Target, acyl carrier protein from Pseudomonadota: MSDTPATPLSRDQIEADLCTILTDMTTDWDLEYDEPINGETRLMADLAFESIDVVQLVVAIEGHFKKRQMHFEHLLMVDGRYVQELQVKQISEFLEKALAA

Starting nanobody: QVQLVESGGGLVQAGGSLRLSCAASRYDDSFTLMAWFRRAPGKEREFVAAISLSSGFPYYADSVKGRFTISRDHAKNTVSLQMNSLRPEDTAVYYCAIADEDNSFTRTGGGGYWGQGTRVTVSA

Computed backbone of the complex, before any changes:
């Protein structure tokens, strides 16, 4: 018996979805940042993210992709400390691996 | 529909510890997040800590990292905040909150379901 192989989401599609989520989240934030959100965009430096915004982003990602327990500690922590900055491309790379598992 | 009751507040000396607890009247799969916010006298409500109800992963405001620990007691349907190395600046009313798929928190603590708060006073 052979199983049909699953085709995982591409990193490009995941990143496009992520950029849409971020655009929706930040619509009312009155940011000075006026560039399109893309893989190079920095959550803290460009979008003025605070800790609560990271929490809400994780919740939005889980809802959008319909997956829980993606082990976000592997993205959000290095050597027992929370990261100081995240780019969109780092998140999409993480999600590609988490959604393929 | 969900009711939250905080407990554990009180008066403590700087450098001391307190443990806050929050009991929810119900849990179900629609809830996503439980959190603690606080309001100091004359200030706006601010985020303190949150815990994912799906993964158990904790999140903290920068001002409390390393000193506060949020945890979930699944058997008692409660969330706790262990507050160590307390400072006078931690003096506030602490509010427990829970979010679901349809009623999520805003940056300033709007949205979600909220308890009445428990007062914490840290003396010098």
């Amino acid at each position: 018996m052979s199983d049909t192989p699953a085709t995982p989401l591409s990193r490009d599609q995941i990143e496009a979805d992520l950029c849409t989520i971020l655009t929706d989240m930040t619509t009312d934030w009155d940011l000075e940042y006026d560039e399109p959100i893309n893989g190079e965009t920095r959550l803290m430096a460009d979008l003025a993210f605070e800790s609560i915004d990271v929490v809400q982003l994780v919740v939005a990602i889980e809802g959008h992709f319909k997956k829980r327990q993606m082990h976000f500690e592997h993205l959000l922590m290095v050597d027992g400390r929370y990261v100081q900055e995240l780019q969109v491309k780092q998140i999409s790379e993480f999600l590609e691996k988490a959604l393929a598992a | 529909q969900v009711q939250l009751v905080e407990s554990g507040g009180g008066l403590v000396q700087a450098g001391g510890s307190l443990r806050l607890s929050c009991a929810a009247s119900r849990y179900d799969d629609s809830f996503t997040l439980m959190a603690w916010f606080r309001r100091a006298p004359g200030k706006e409500r601010e985020f303190v800590a949150a815990i994912s109800l799906s993964s158990g992963f904790p999140y903290y405001a920068d001002s409390v990292k390393g000193r506060f620990t949020i945890s979930r007691d699944h058997a008692k349907n409660t969330v706790s905040l262990q507050m160590n190395s307390l400072r006078p600046e931690d003096t506030a009313v602490y509010y427990c909150a829970i979010a679901d798929e349809d009623n999520s928190f805003t940056r300033t603590g709007g949205g979600g379901y909220w308890g009445q708060g428990t007062r914490v006073t840290v003396s010098a």

Every structure and binding effect described here is predicted by computation rather than measured.

## Position 57

True or false: the Phe57Trp variant would be expected to outperform the starting design in binding the target.

Prediction: False, it would underperform. In the binder's CDR2 loop, Phe57 (numbered sequentially along the chain) rests against target Glu73, Leu76, Met77 and Tyr82. Tryptophan keeps only Glu73, and neighbouring backbone hydrogen bonds to target Gln69 and Tyr82 disappear. The larger ring probably fits poorly. The starting design remains the current lead.

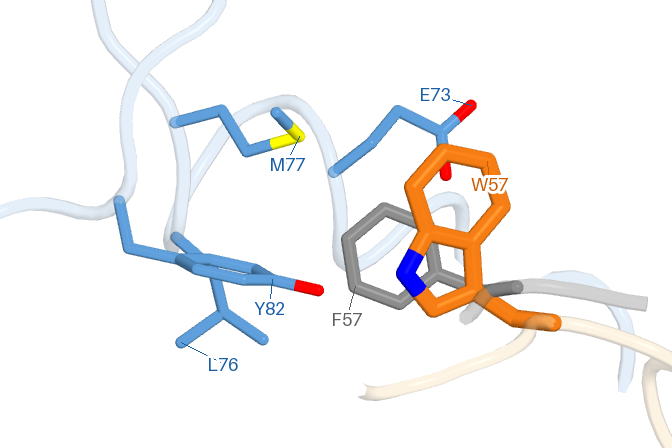
Phe57Trp, with the old side chain gray, the new one orange, and target Glu73, Leu76, Met77 and Tyr82 blue. Here and below, any dashes link polar atoms that lie close in one sampled model; the description keeps to bonds found in a majority of the models.

## Position 56

Does the Gly56Asp variant show enhanced computed affinity over the current lead?

Prediction: No, comparable. Neither residue at this CDR2 position makes lasting contact with the target, which may be why the added charge is tolerated.

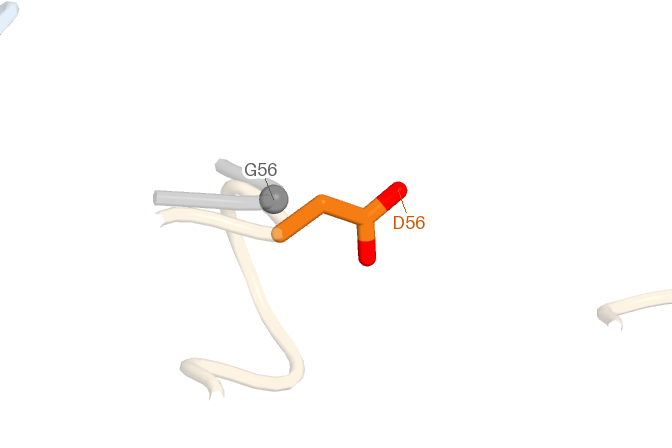
Gly56Asp, with no target residue close enough to draw.

## Positions 59 and 106

Is the Tyr59Phe/Thr106Glu variant expected to bind the target worse?

Prediction: Yes, worse. In CDR2, phenylalanine preserves tyrosine's packing against target Val55 and Leu76. In CDR3, glutamate gives up threonine's faint contact with target Ile52. Binder Tyr60 also leaves target Tyr82, although binder Phe105 gains packing against target Gln56. The missing hydroxyl, the new charge or both could be responsible.

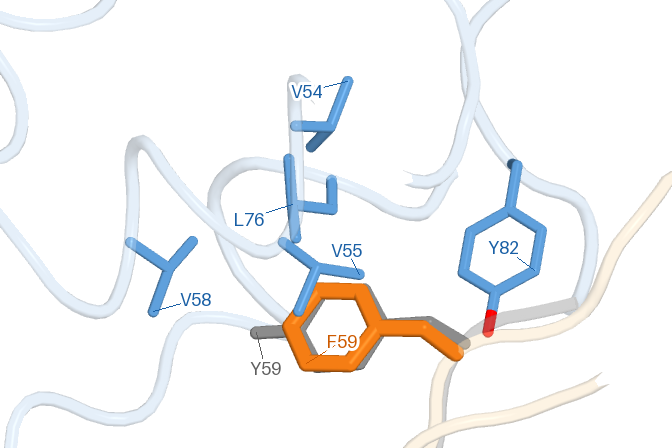
Tyr59Phe beside target Val54, Val55, Val58, Leu76 and Tyr82.

## Positions 104 and 107

Does the modelled Ser104Tyr/Arg107Ile variant still hold onto the target as well as the current lead?

Prediction: No, it holds on less well. In CDR3, Arg107 lies against target Trp29, hydrogen-bonds to the Ala48 backbone and forms salt bridges with Glu50 and Asp53. Isoleucine does none of this. Binder position 104 trades a hydrogen bond to target Gln56 for contact with Ala60, and the binder shifts. Lost charge pairing is a plausible cause, but neither swap is tested alone.

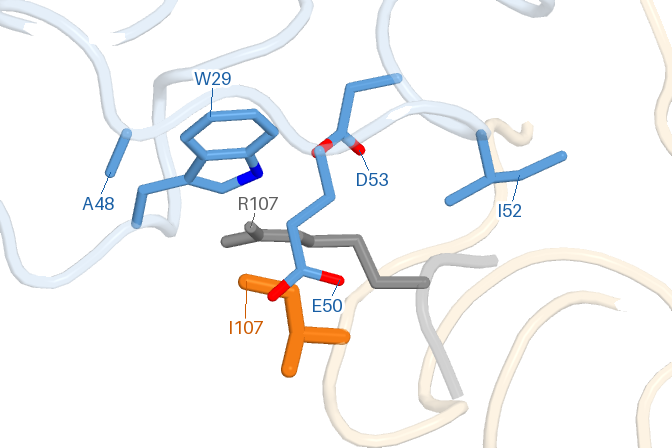
Arg107Ile beside target Trp29, Ala48, Glu50, Ile52 and Asp53.

## Position 55

True or false: the Ser55Gln variant would be expected to bind more tightly than the current lead.

Prediction: False, the two would tie. Ser55 in CDR2 only grazes target Gln69, while the longer glutamine packs against and hydrogen-bonds to target His71. Extra contact does not guarantee a predicted gain.

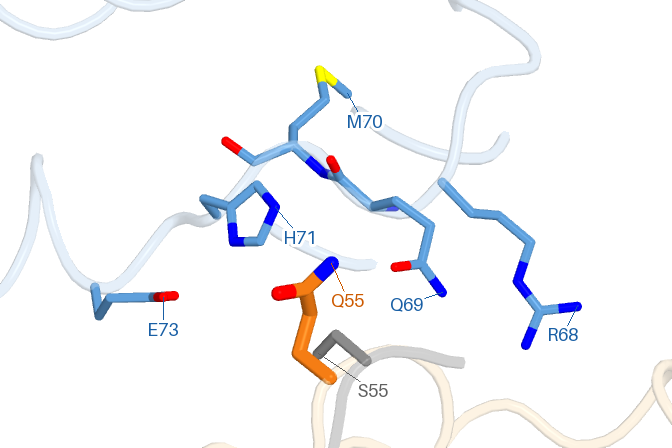
Ser55Gln near target Arg68, Gln69 and His71.

## Positions 55 and 57

Does the Ser55Asn/Phe57Lys variant show enhanced predicted affinity?

Prediction: No, greatly diminished. With these CDR2 swaps, the binder cannot be placed reliably, so its new contacts are unknown. Putting a charge where a ring met target Leu76 and Met77 is probably costly, though Ser55Asn may contribute.

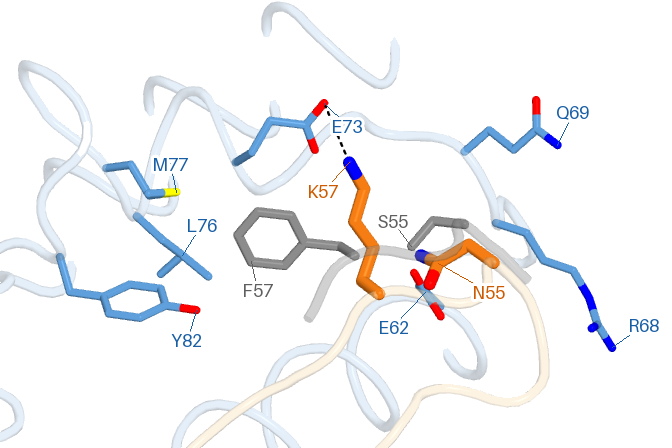
Ser55Asn/Phe57Lys with target Gln69, Glu73, Leu76, Met77 and Tyr82.

## Position 59

Is the Tyr59Ile variant predicted to bind worse?

Prediction: Yes, worse. The CDR2 tyrosine spans target Val55 and Leu76, whereas isoleucine reaches only Val55. The backbone hydrogen bond between binder Ser54 and target Gln69 also goes. This patch seems to need reach as well as hydrophobicity.

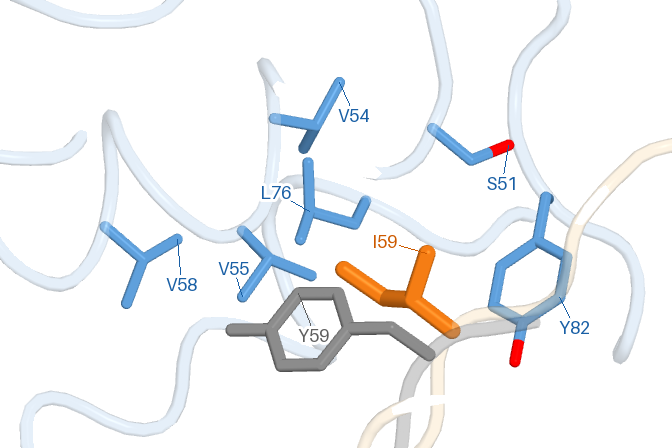
Tyr59Ile facing target Val54, Val55, Leu76 and Tyr82.

## Position 105

Is the Phe105Gln variant expected to hold on as well as the current lead?

Prediction: No, far less well. Phe105 in CDR3 makes a backbone hydrogen bond to target Gln56, while glutamine finds no stable contact. The binder shifts, losing contacts with target Arg68, Gln69 and Tyr82. Since glutamine has the same backbone atoms, the hydrophobic side chain may help position the loop.

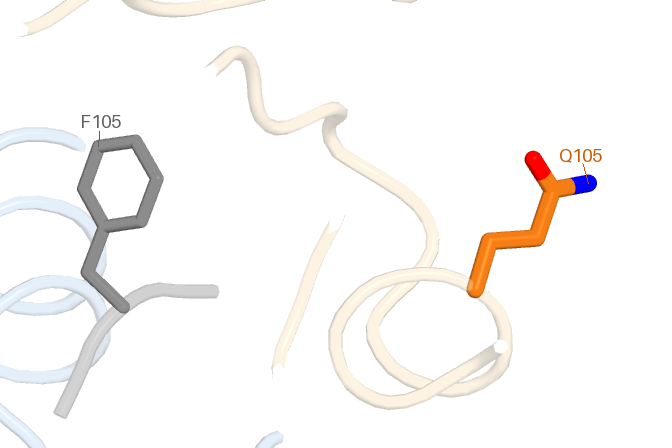
Phe105Gln, with the old binder laid onto the new pose and no target residue near enough to draw.

## Position 110

True or false: the Gly110Ser variant would beat the current lead in computed binding.

Prediction: False, they would tie. Neither glycine nor serine engages the target from this part of CDR3, and there appears to be room for a small side chain.

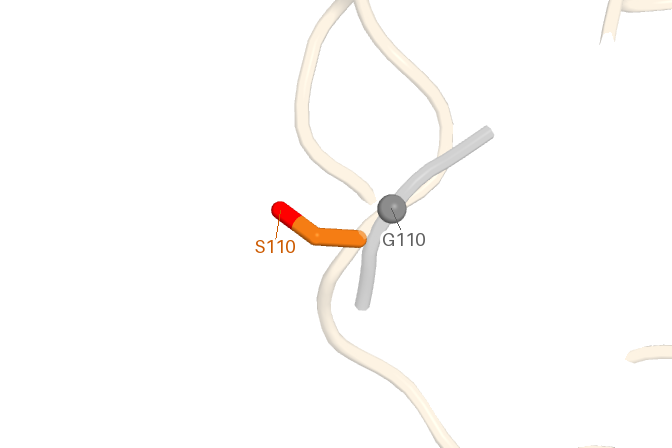
Gly110Ser, with no target residue in drawing range.

## Position 58

Does the Pro58Thr variant show enhanced modelled affinity over the current lead?

Prediction: Yes, greatly enhanced. Pro58 in CDR2 makes a backbone hydrogen bond to target Tyr82, while threonine has no lasting target contact. The gains lie elsewhere: binder Ser52 and Ser55 hydrogen-bond to target Glu62, and framework Phe37 meets target Ile52. Binder Ser54 releases target Arg68 and Gln69, and binder Phe57 leaves target Glu73, now lying against Val58, Phe72 and Leu76.

Proline restricts the backbone, so removing it probably lets CDR2 settle into a better fit. This variant becomes the current lead.

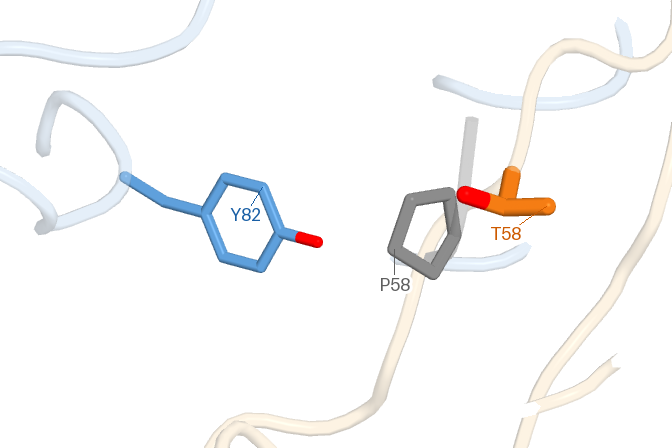
Pro58Thr beside target Tyr82.

## Positions 57 and 59

Is the Phe57Tyr/Tyr59Thr variant expected to bind worse than the current lead?

Prediction: Yes, far worse. The CDR2 ring at 57 keeps target Leu76 but exchanges Val58 and Phe72 for Val55 and Tyr82. Binder Thr59 retains target Ser51 and Val55 but loses Val54, Leu76 and Tyr82. The binder shifts, and its Leu33, Phe37 and Ala50 lose packing, despite new backbone hydrogen bonds elsewhere. Either the added hydroxyl at 57 or the shorter side chain at 59 could disturb the hydrophobic fit.

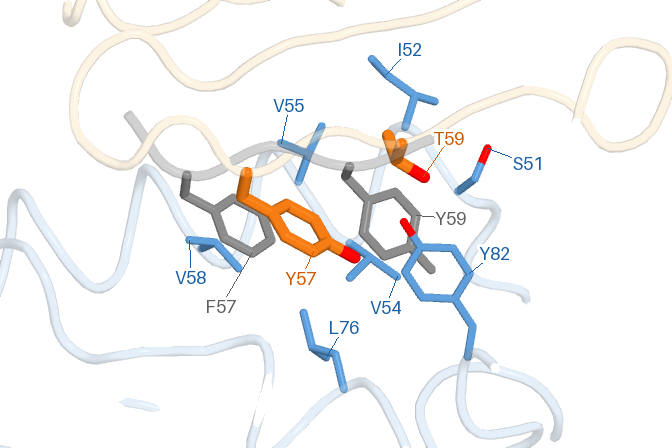
Phe57Tyr/Tyr59Thr with target Ser51, Val55, Val58, Leu76 and Tyr82.

## Positions 33 and 107

Does the modelled Leu33Gly/Arg107Tyr variant keep as good a hold on the target?

Prediction: No, a far weaker one. The swaps remove the CDR1 leucine that covers target Val55 and Val59, and the CDR3 charge that pairs with target Glu50 and Asp53. No trustworthy arrangement of the complex emerges, and both losses may matter.

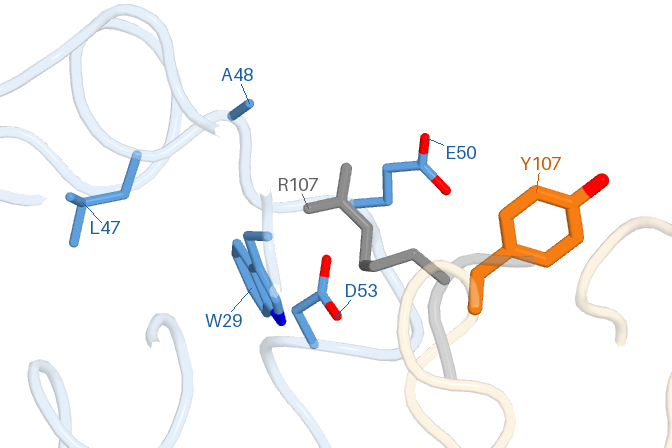
Arg107Tyr with target Trp29, Ala48, Glu50 and Asp53.

## Alanine at 54

True or false: the Ser54Ala variant would outperform the current lead in predicted binding.

Prediction: False, the two would be level. In the current lead, Ser54 of CDR2 hydrogen-bonds to target Glu62. Alanine merely brushes target Glu62 and Arg68, so that bond appears dispensable.

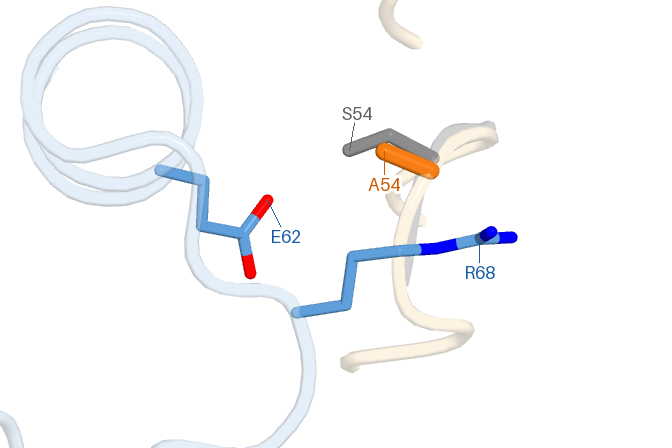
Ser54Ala near target Glu62 and Arg68.

## Aspartate at 54

Does the Ser54Asp variant show higher computed affinity?

Prediction: No, comparable. Aspartate also drops the hydrogen bond to target Glu62 and finds no steady partner. It may avoid repulsion by facing solvent.

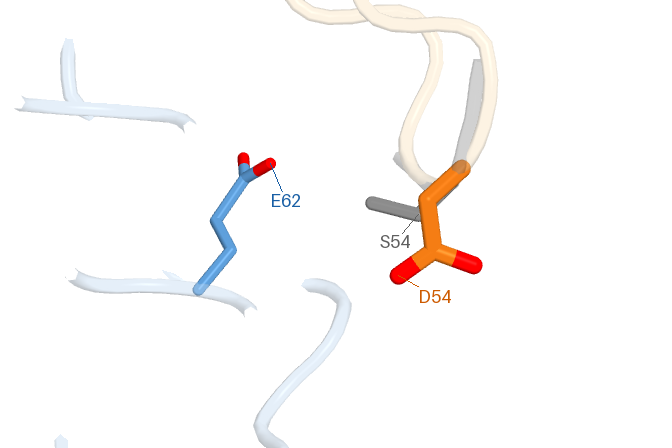
Ser54Asp near target Glu62.

## Positions 54 and 100

Is the Ser54Ala/Asp100Ser variant predicted to bind the target worse?

Prediction: No, better. Binder Ala54 again replaces the hydrogen bond to target Glu62 with glancing contact, and position 100 in CDR3 has no steady target contact before or after. Because Ser54Ala alone ties, the gain seems to need Asp100Ser, by itself or in combination. The contacts do not explain it, though shedding a negative charge may suit this acidic target. Both swaps join Pro58Thr in the current lead.

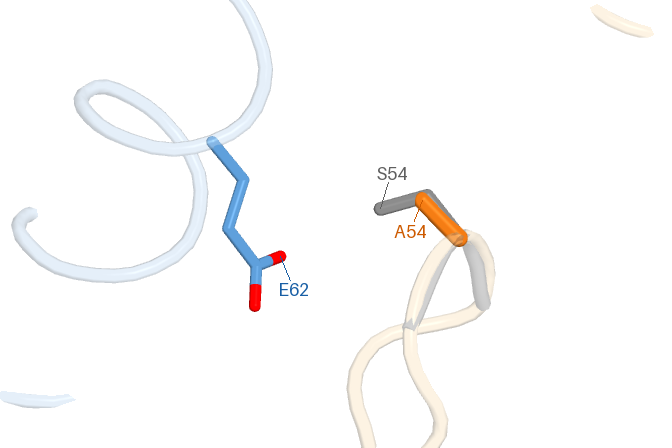
Ser54Ala beside target Glu62.

## Position 106

Is the Thr106Ser variant expected to hold on as well as the current lead?

Prediction: Yes, just as well. Neither residue at this CDR3 position touches the target consistently, so threonine's extra methyl group seems to add little.

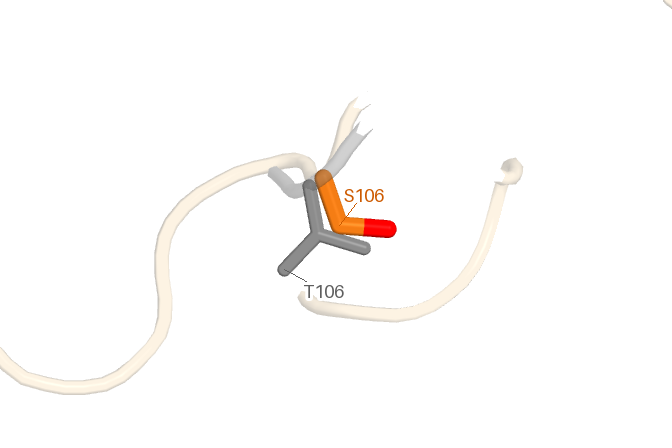
Thr106Ser, with no target residue near enough to show.

## Positions 59 and 107

True or false: the Tyr59Val/Arg107His variant would be expected to bind better than the current lead.

Prediction: False, it would underperform. In CDR2, valine keeps target Ser51 and Val55 but loses Val54, Leu76 and Tyr82. In CDR3, histidine lies against target Trp29, Glu50 and Asp53 and hydrogen-bonds to Asp53. Shorter and mostly neutral, it lacks arginine's salt bridges and its bond to the target Ala48 backbone. Either swap could account for the decline.

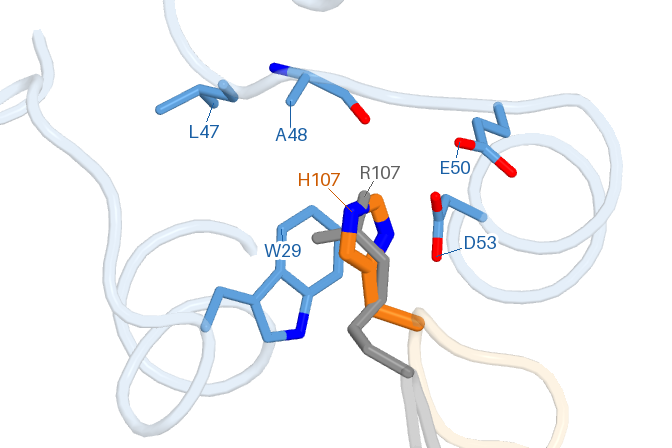
Arg107His beside target Trp29, Ala48, Glu50 and Asp53.

## Leucine at 105

Does the Phe105Leu variant show enhanced predicted affinity?

Prediction: No, comparable. Leucine maintains this CDR3 position's packing against target Ile52, though the packing and backbone hydrogen bond with target Gln56 go. Set beside the glutamine swap in the starting design, this suggests that hydrophobic character matters more than the ring or that bond.

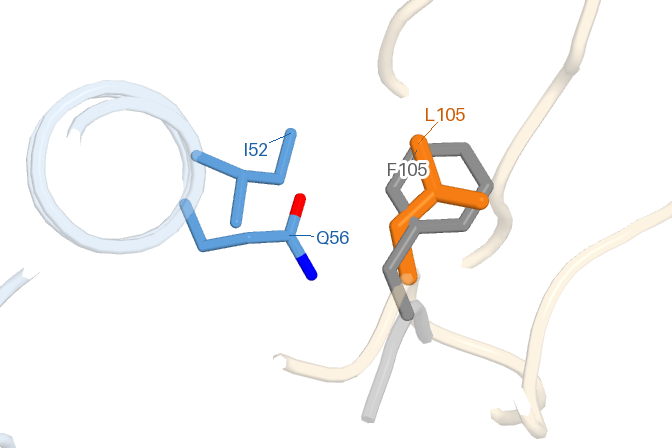
Phe105Leu beside target Ile52 and Gln56.

## Position 33

Is the Leu33Gly variant expected to bind worse?

Prediction: Yes, worse. Leu33 in CDR1 covers target Val55, Gln56 and Val59, and glycine has no side chain to do so. Binder Phe105 also loses packing with target Gln56, and binder Arg107 its salt bridge to target Glu50. Framework Phe47 gains contact with target Val55, apparently too little to compensate.

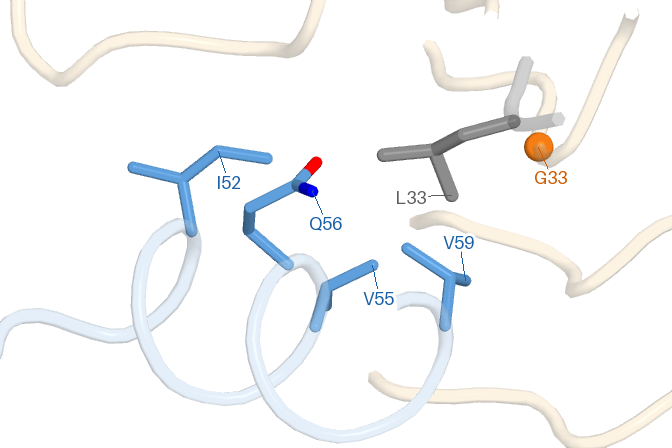
Leu33Gly facing target Ile52, Val55, Gln56 and Val59.

## Which design comes out best?

The Ser54Ala/Pro58Thr/Asp100Ser variant is best overall. It is predicted to bind far better than the starting design, with a confidently modelled interface.

Final sequence: QVQLVESGGGLVQAGGSLRLSCAASRYDDSFTLMAWFRRAPGKEREFVAAISLASGFTYYADSVKGRFTISRDHAKNTVSLQMNSLRPEDTAVYYCAIASEDNSFTRTGGGGYWGQGTRVTVSA

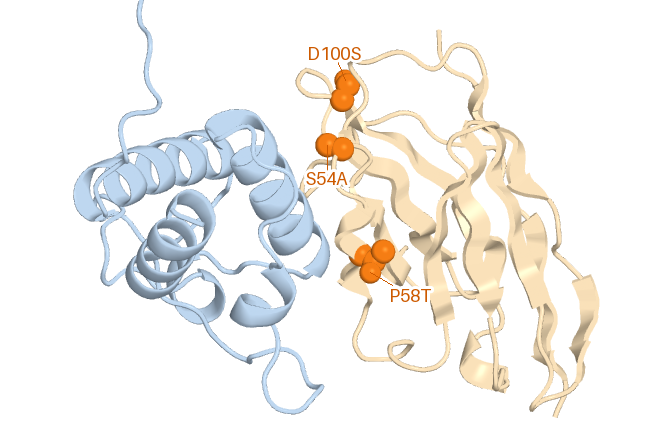
The final complex, with the target pale blue, the binder pale orange and the side chains that differ from the start as orange spheres.

## What does this target want from a binder?

The predictions favor hydrophobic cover for the target's helices. Binder Phe57 meets target Val58, Phe72 and Leu76, while binder Tyr59 spans target Ser51, Val54, Val55, Leu76 and Tyr82. Binder Leu33 supplies nonpolar bulk over target Val55 and Val59. Binder Phe37, Phe47 and Phe105 gather around target Ile52, with leucine serving about equally at 105.

Around this core, they favor a long, positive side chain at binder position 107 for target Glu50 and Asp53, although arginine is only ever replaced alongside another swap. They also favor threonine over proline at binder position 58, which brings the binder's Ser52 and Ser55 into hydrogen bonds with target Glu62, and serine over aspartate at binder position 100, at least alongside Ala54.

The changes to avoid in the binder are tryptophan at 57, a shorter side chain at 59, glycine at 33 and glutamine at 105. Paired swaps also cast doubt on lysine or tyrosine at 57. The single swaps tried at 54, 55, 56, 106 and 110 leave predicted binding about the same.